Researcher: What surface of the target does the binder cover?

Modeller: A helix and the neighbouring strands and loops of phosphoribosylpyrophosphate synthetase from Bacteroidota, where hydrophobic patches lie among charged side chains. The structures, and every verdict on whether an edit helps, harms or leaves binding alone, are computed rather than measured.

Researcher: The target sequence is: MEAYDTLVHGIEGLRKQGYTKDFNLNNNCIEASDRSCKLLHNEFEIDKFFRFEGETNPADSSILYAISSLKDDTKGVLVNAYGIYSDDMTDEMIKKLNL

The starting nanobody, numbered sequentially along its chain, is: QLQLQESGPGLVKPSETLSLTCTVSGGSVSNRDAIWGWIRQPPGKGLEWIGDILADGSTYYNPSLENRVTISVDTSKNQFSLKLSSVTAADTAVYYCARTRYDSSIGRLTRVRGQGTLVTVSS

Predicted starting complex, target first:
């Protein structure tokens, strides 16, 4: 069973598996930090995810997602703080990320 | 305030080892939440990831370079370093050290990068 002790080990472990893009969450999409790729909620799948509690501060809990594009061969990671949603996020994106 | 500064020789002869050090101030290389990395930019080209080291000493290298790269950390000096062996002219680039960290207050990965240092491989 795949598991990682910390967020940073998870990020590097996924990079070894080909998840090399760093995605950021926008209102209705995820976008690679280098702006090379932008995916709507129906244009990617979540292959797996991992939850991490903050080591020194439990309020720093996070979720690490392994993302595959449905539009090309792009794979990357998305990190999101647990329970943080902007007012502008679409319901479809919220439901996609709340597994 | 976190600052990263690259140092090392700016000129390296072909076939020798390029050696650089990143000195960290305003933070600690022992920070278990941080990813410490090296990237480079050859003249007229995009940025290329070289490799990362974590506080526990774990290393992760770009497959295209991994047989020539060593990254290490020296906690007593608050530094981490890059060695790239068997260099050629293709290794001429501006080299940057960087820290990547998840910032829970804005919900995204953030990166702080040094100013960079030019390393030229030439006879």
């Amino acid at each position: 069973m795949e598991a990682y002790d910390t967020l940073v080990h998870g990020i590097e472990g996924l990079r070894k598996q080909g998840y090399t893009k760093d995605f950021n969450l926008n209102n209705n999409c995820i976008e690679a930090s280098d702006r090379s790729c932008k995916l709507l909620h129906n244009e990617f799948e979540i292959d797996k995810f991992f939850r991490f509690e903050g080591e020194t501060n439990p309020a720093d809990s996070s979720i690490l997602y392994a993302i595959s594009s449905l539009k090309d061969d792009t794979k990357g990671v998305l990190v999101n703080a647990y329970g943080i949603y902007s007012d502008d996020m679409t319901d479809e994106m919220i439901k996609k990320l709340n597994l | 305030q976190l600052q990263l500064q690259e140092s090392g020789p700016g000129l390296v002869k072909p076939s020798e080892t390029l050696s650089l050090t990143c000195t960290v101030s305003g933070g600690s290389v022992s920070n278990r939440d941080a990813i410490w990395g090296w990237i480079r930019q050859p003249p007229g080209k995009g940025l290329e990831w070289i490799g990362d080291i974590l506080a526990d000493g774990s290393t992760y290298y770009n497959p295209s370079l991994e047989n020539r790269v060593t990254i290490s950390v020296d906690t007593s000096k608050n530094q981490f370093s890059l060695k790239l062996s068997s260099v050629t002219a293709a290794d001429t680039a501006v080299y940057y050290c960087a820290r990547t960290r998840y910032d829970s207050s804005i919900g995204r990965l953030t990166r702080v990068r040094g100013q960079g240092t030019l390393v030229t491989v030439s006879s």

Does editing the binder with Asp52→Gln + Gly107→Val improve or worsen binding?

Modeller: It greatly worsens predicted binding. Asp52 in CDR2 forms a salt bridge with target Arg15, which neutral glutamine cannot, while Gly107 in CDR3 grazes target Val79. The mutant has no reliable pose, so either lost charge or added bulk could be responsible.

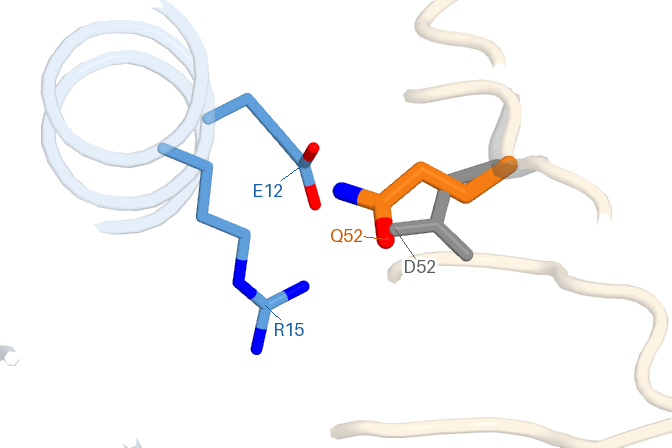
Asp52→Gln is laid onto the earlier pose, with the old side chain gray, the new one orange, and target Glu12 and Arg15 blue. These views use one predicted model apiece and draw its polar contacts as dashes; the text goes by what most predictions agree on, which may be fewer bonds.

Researcher: Does Ala34→Ser + Ser104→Gly loosen the binder's hold?

Modeller: No, the predicted hold is firmer, making this the current lead. Position 34 in CDR1 loses a faint touch on target Val8, and 104 in CDR3 loses its hydrogen bond to target Asp60. Elsewhere, binder Trp49 meets target Lys16 and binder Thr100 hydrogen-bonds to target Arg15, so the benefit may be indirect.

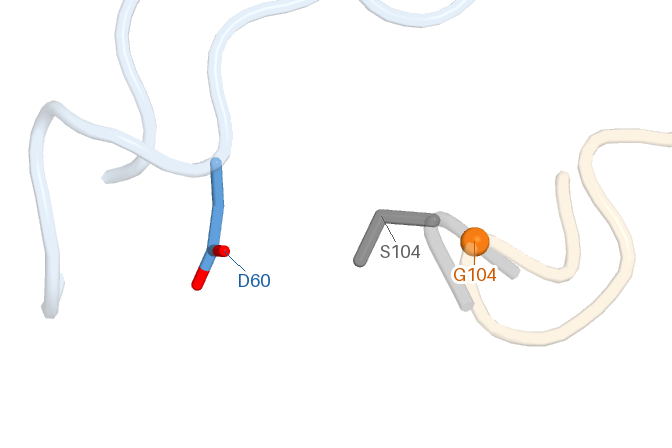
Ser104→Gly is shown beside target Asp60.

Researcher: Is Leu54→Arg + Leu109→Val likely to make it stickier?

Modeller: No, it is predicted to be far less sticky, with no dependable pose. Leu54 in CDR2 lies against target Val8, His9 and Glu12 on the helix. Leu109 in CDR3 rests on target Asp22 and Val79, its backbone hydrogen-bonding to target Asn24. Either replacement could spoil a close fit.

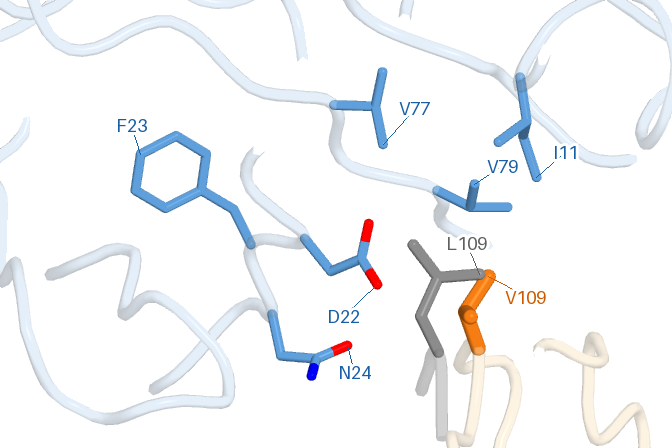
Leu109→Val is laid onto the earlier pose near target Asp22, Asn24 and Val79.

Researcher: Is Leu54→Ile + Leu109→Val an upgrade?

Modeller: No, a large predicted downgrade. Val109 keeps leucine's contacts, but Ile54 retains only target Val8, and binder Tyr102 loses its hydrogen bond to the backbone of target Ala81. Both replacements are hydrophobic but branch near the backbone, suggesting that shape matters at one or both sites.

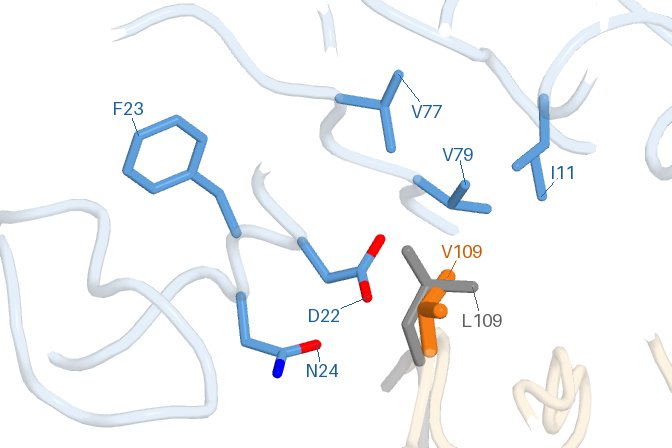
Leu109→Val is shown with target Asp22, Asn24 and Val79.

Researcher: Does Leu109→Pro + Arg111→Pro improve or worsen binding?

Modeller: It worsens computed binding sharply, leaving no trustworthy pose. Proline lacks an amide hydrogen and restricts the backbone, which could break the bond from 109 to target Asn24. The other edit removes the CDR3 arginine that pairs with target Asp22.

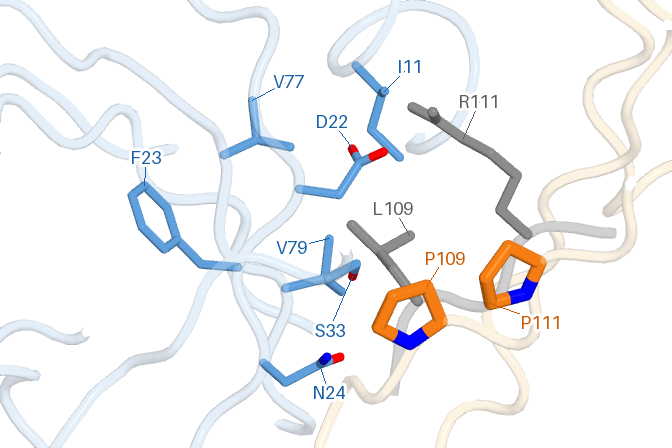
Leu109→Pro + Arg111→Pro is shown with target Asp22, Asn24 and Val79.

Researcher: Does Asp56→Ser + Arg111→Glu reduce the hold?

Modeller: Yes, the predicted hold is much reduced, and the pose is uncertain. Asp56 in CDR2 hydrogen-bonds to target His9, which serine may not reach. Glutamate at 111 could turn attraction to target Asp22 into repulsion, though the two effects cannot be separated.

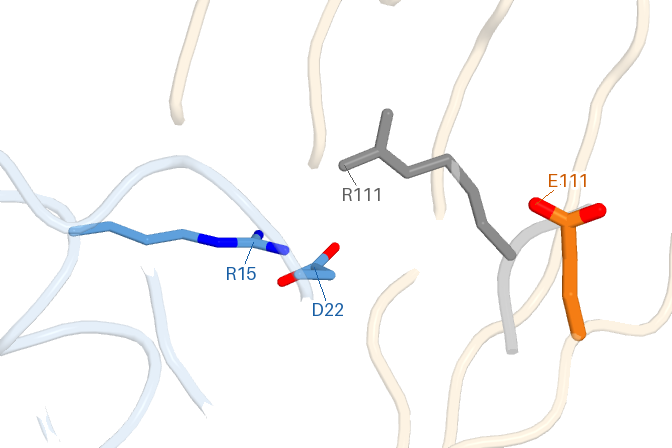
Arg111→Glu is shown with target Arg15 and Asp22.

Researcher: Is Tyr102→Asn likely to make it stickier?

Modeller: No, far less sticky in the prediction, with no convincing pose. Tyr102 in CDR3 sits against target Leu7 and Val79 while hydrogen-bonding to the backbone of target Ala81. Asparagine is probably too short and polar to do both jobs.

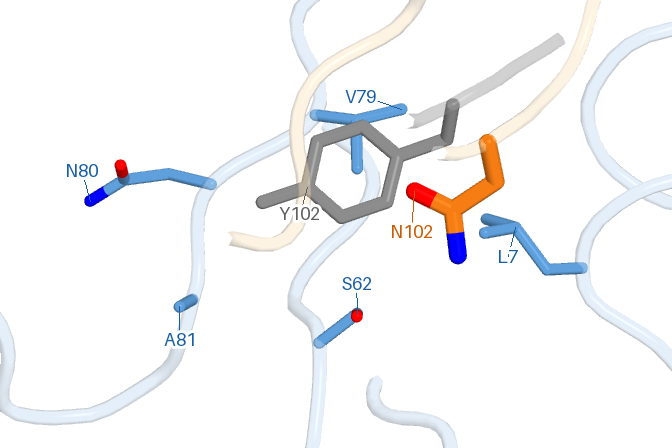
Tyr102→Asn is shown with target Leu7, Val79 and Ala81.

Researcher: Is Gly104→Tyr an upgrade?

Modeller: Yes, a predicted upgrade, and it becomes the current lead. Where glycine has no lasting contact, tyrosine lies against target Asp60 and Ala81 and hydrogen-bonds to the former's backbone. Binder Tyr102 also settles against target Ala81. This added coverage apparently outweighs contacts lost by binder Trp49 and Thr100.

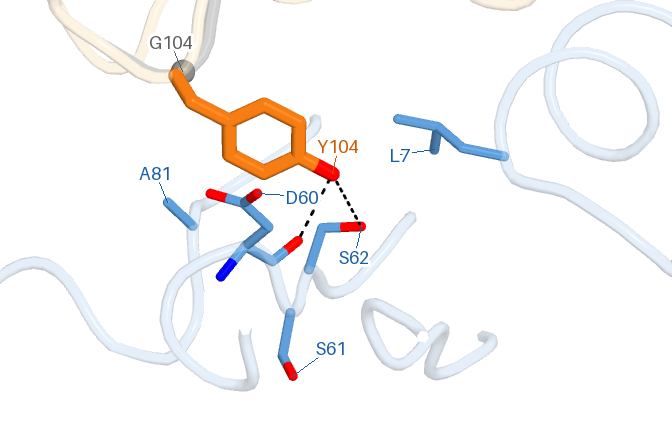
Gly104→Tyr is shown with target Asp60 and Ala81.

Researcher: Does Asn31→Asp improve or worsen binding?

Modeller: Neither; it is predicted to be neutral and is not kept. Neither residue at this CDR1 position engages the target steadily. Binder Tyr104 loses its hydrogen bond and its contact with target Ala81, so those may be dispensable.

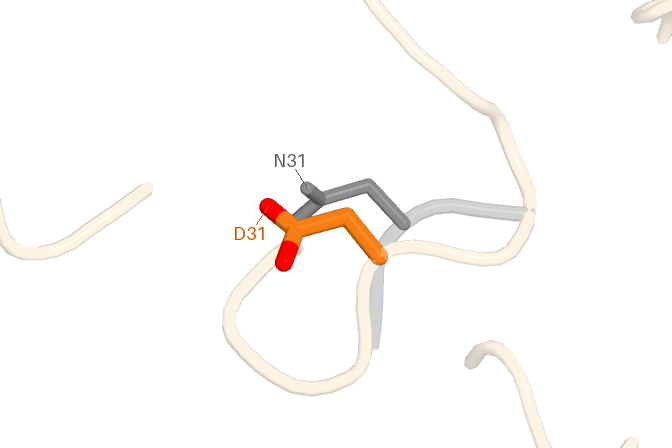
Asn31→Asp is shown with no target residue close enough to draw.

Researcher: Does Ser34→Arg + Asp52→Arg weaken the hold?

Modeller: Yes, the modelled hold is far weaker. Arg52 gains a salt bridge with target Glu12 but faces a like charge in target Arg15, reversing aspartate's situation. Arg34 only brushes target Val8, and binder Ile35 and Leu54 each lose a helix contact. The long side chains may unsettle that packing.

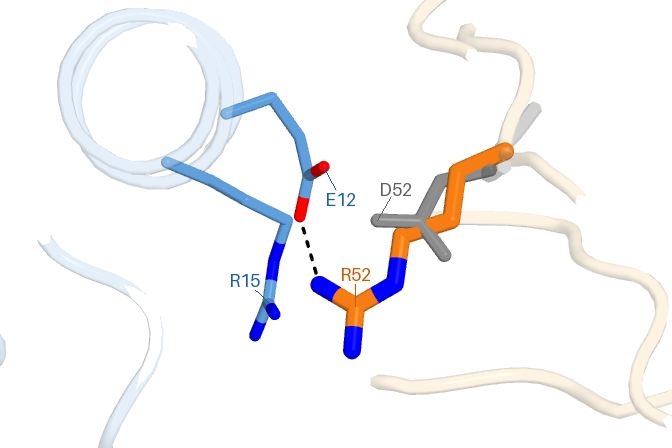
Asp52→Arg is shown with target Glu12 and Arg15.

Researcher: Is Gly107→Arg + Thr110→Gln likely to make it stickier?

Modeller: Yes, it is predicted to be stickier, and both edits join the current lead. Gly107 only skims target Asn24, whereas arginine lies against target Ala81 and Ile84, plausibly using its hydrocarbon stem. Position 110, also in CDR3, has no steady contact either way. Binder Trp49 and Thr100 regain helix contacts. Neither edit can take sole credit.

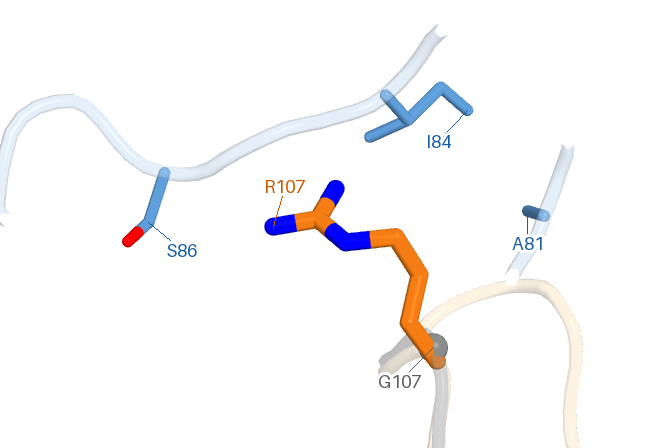
Gly107→Arg is shown with target Ala81, Ile84 and Ser86.

Researcher: Is Ser34→Arg + Tyr60→Trp an upgrade?

Modeller: No, a steep predicted downgrade. Binder Tyr60 in CDR2 touches target Glu12, and tryptophan adds target His9 and Lys16, while Arg34 grazes target Val8. These contacts don't explain the loss. Arg34 also appears in an earlier poor mutant, making it a suspect.

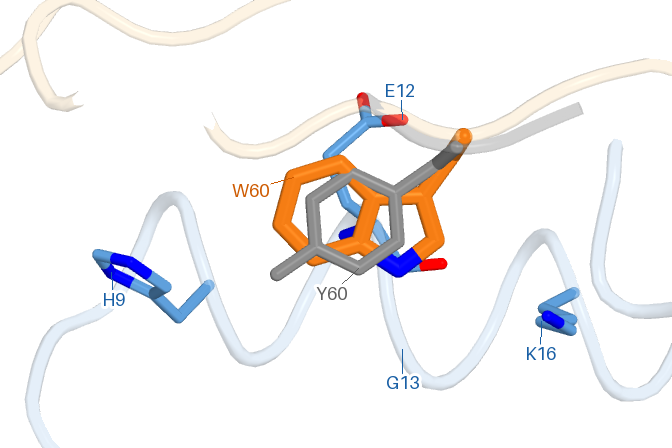
Tyr60→Trp is shown with target His9, Glu12 and Lys16.

Researcher: Does Tyr60→Phe + Arg111→Tyr improve or worsen binding?

Modeller: Neither; predicted binding is about level, so the current lead stays. Phe60 adds contacts with target His9 and Lys16, while Tyr111 trades the salt bridge for contact with target Ser33. Elsewhere, hydrogen bonds are both lost and gained, so the effects may cancel.

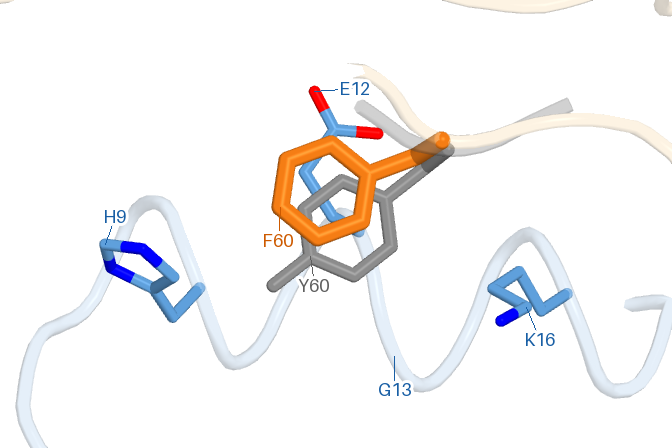
Tyr60→Phe is shown with target His9, Glu12 and Lys16.

Researcher: Does Leu54→Asn + Arg107→Ser reduce the hold?

Modeller: Yes, the expected hold drops greatly. Asn54 hydrogen-bonds to target Glu12 but leaves target His9, and Ser107 loses target Ile84 and scarcely reaches target Ala81. The new polar bond seems a poor exchange for that packing.

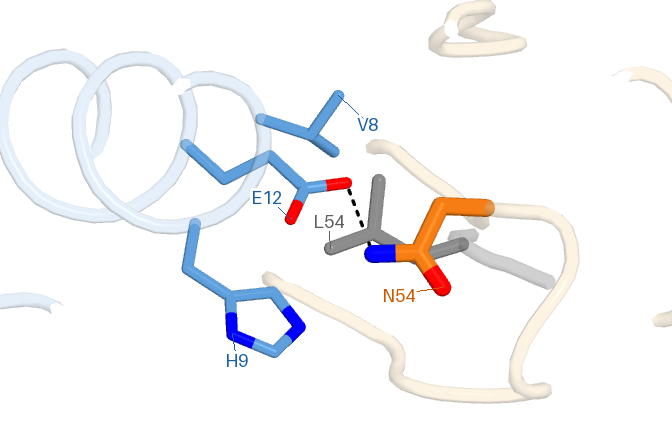
Leu54→Asn is shown with target Val8, His9 and Glu12.

Researcher: Is Tyr104→Lys + Arg108→Leu likely to make it stickier?

Modeller: No, it is predicted to be less sticky. Lys104 keeps the hydrogen bond to the backbone of target Asp60 but loses the ring's packing there. Leu108 in CDR3 touches target Asn24, as arginine does. The missing ring is a plausible cause, though either edit could contribute.

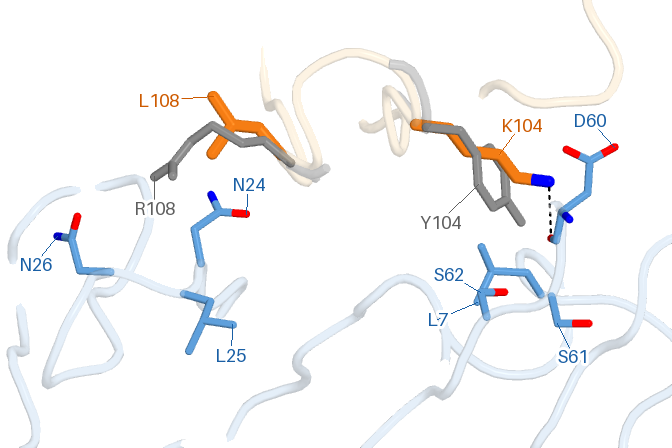
Tyr104→Lys + Arg108→Leu is shown with target Asn24 and Asp60.

Researcher: Is Thr100→Glu + Tyr104→Leu an upgrade?

Modeller: No, a predicted downgrade. Glu100 in CDR3 turns a hydrogen bond with target Arg15 into a salt bridge, but approaches the like charge of target Asp22. Leu104 touches target Asp60 without tyrosine's hydrogen bond, and binder Leu109 loses its bond to target Asn24. Together these costs may outweigh the bridge.

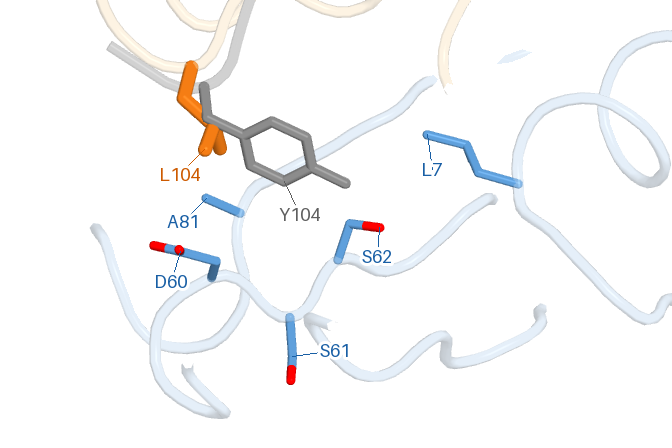
Tyr104→Leu is shown with target Asp60 and Ala81.

Researcher: Which design comes out best?

Modeller: The one carrying Ala34→Ser + Ser104→Tyr + Gly107→Arg + Thr110→Gln, predicted to bind far better than the start, with a confidently modelled interface. Its sequence is: QLQLQESGPGLVKPSETLSLTCTVSGGSVSNRDSIWGWIRQPPGKGLEWIGDILADGSTYYNPSLENRVTISVDTSKNQFSLKLSSVTAADTAVYYCARTRYDYSIRRLQRVRGQGTLVTVSS

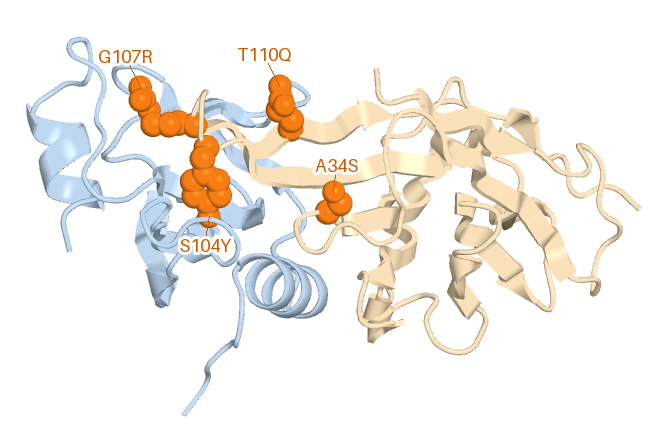
The final complex shows the target pale blue, the binder pale orange, and side chains that differ from the start as orange spheres.

Researcher: What does this target want from a binder?

Modeller: Along the target's helix, the predictions favor hydrophobic packing from binder Ile35 and Leu54, flanked by aromatics at 49 and 60. Binder Asp52 pairs with target Arg15, and binder Asp56 with target His9.

Across the strands and loops, they favor tyrosines at binder positions 102 and 104, the preferences supported by single edits. Paired edits also suggest a long side chain at 107, reaching target Ala81 and Ile84, and leucine at 109 with its backbone free to bond to target Asn24.

They argue against a small polar residue at binder position 102 and, less certainly, against arginine at 34 or 52, replacing Leu54, prolines at 109 and 111, and glutamate at 111. Above all, they favor preserving close packing over trading it for a new salt bridge or hydrogen bond.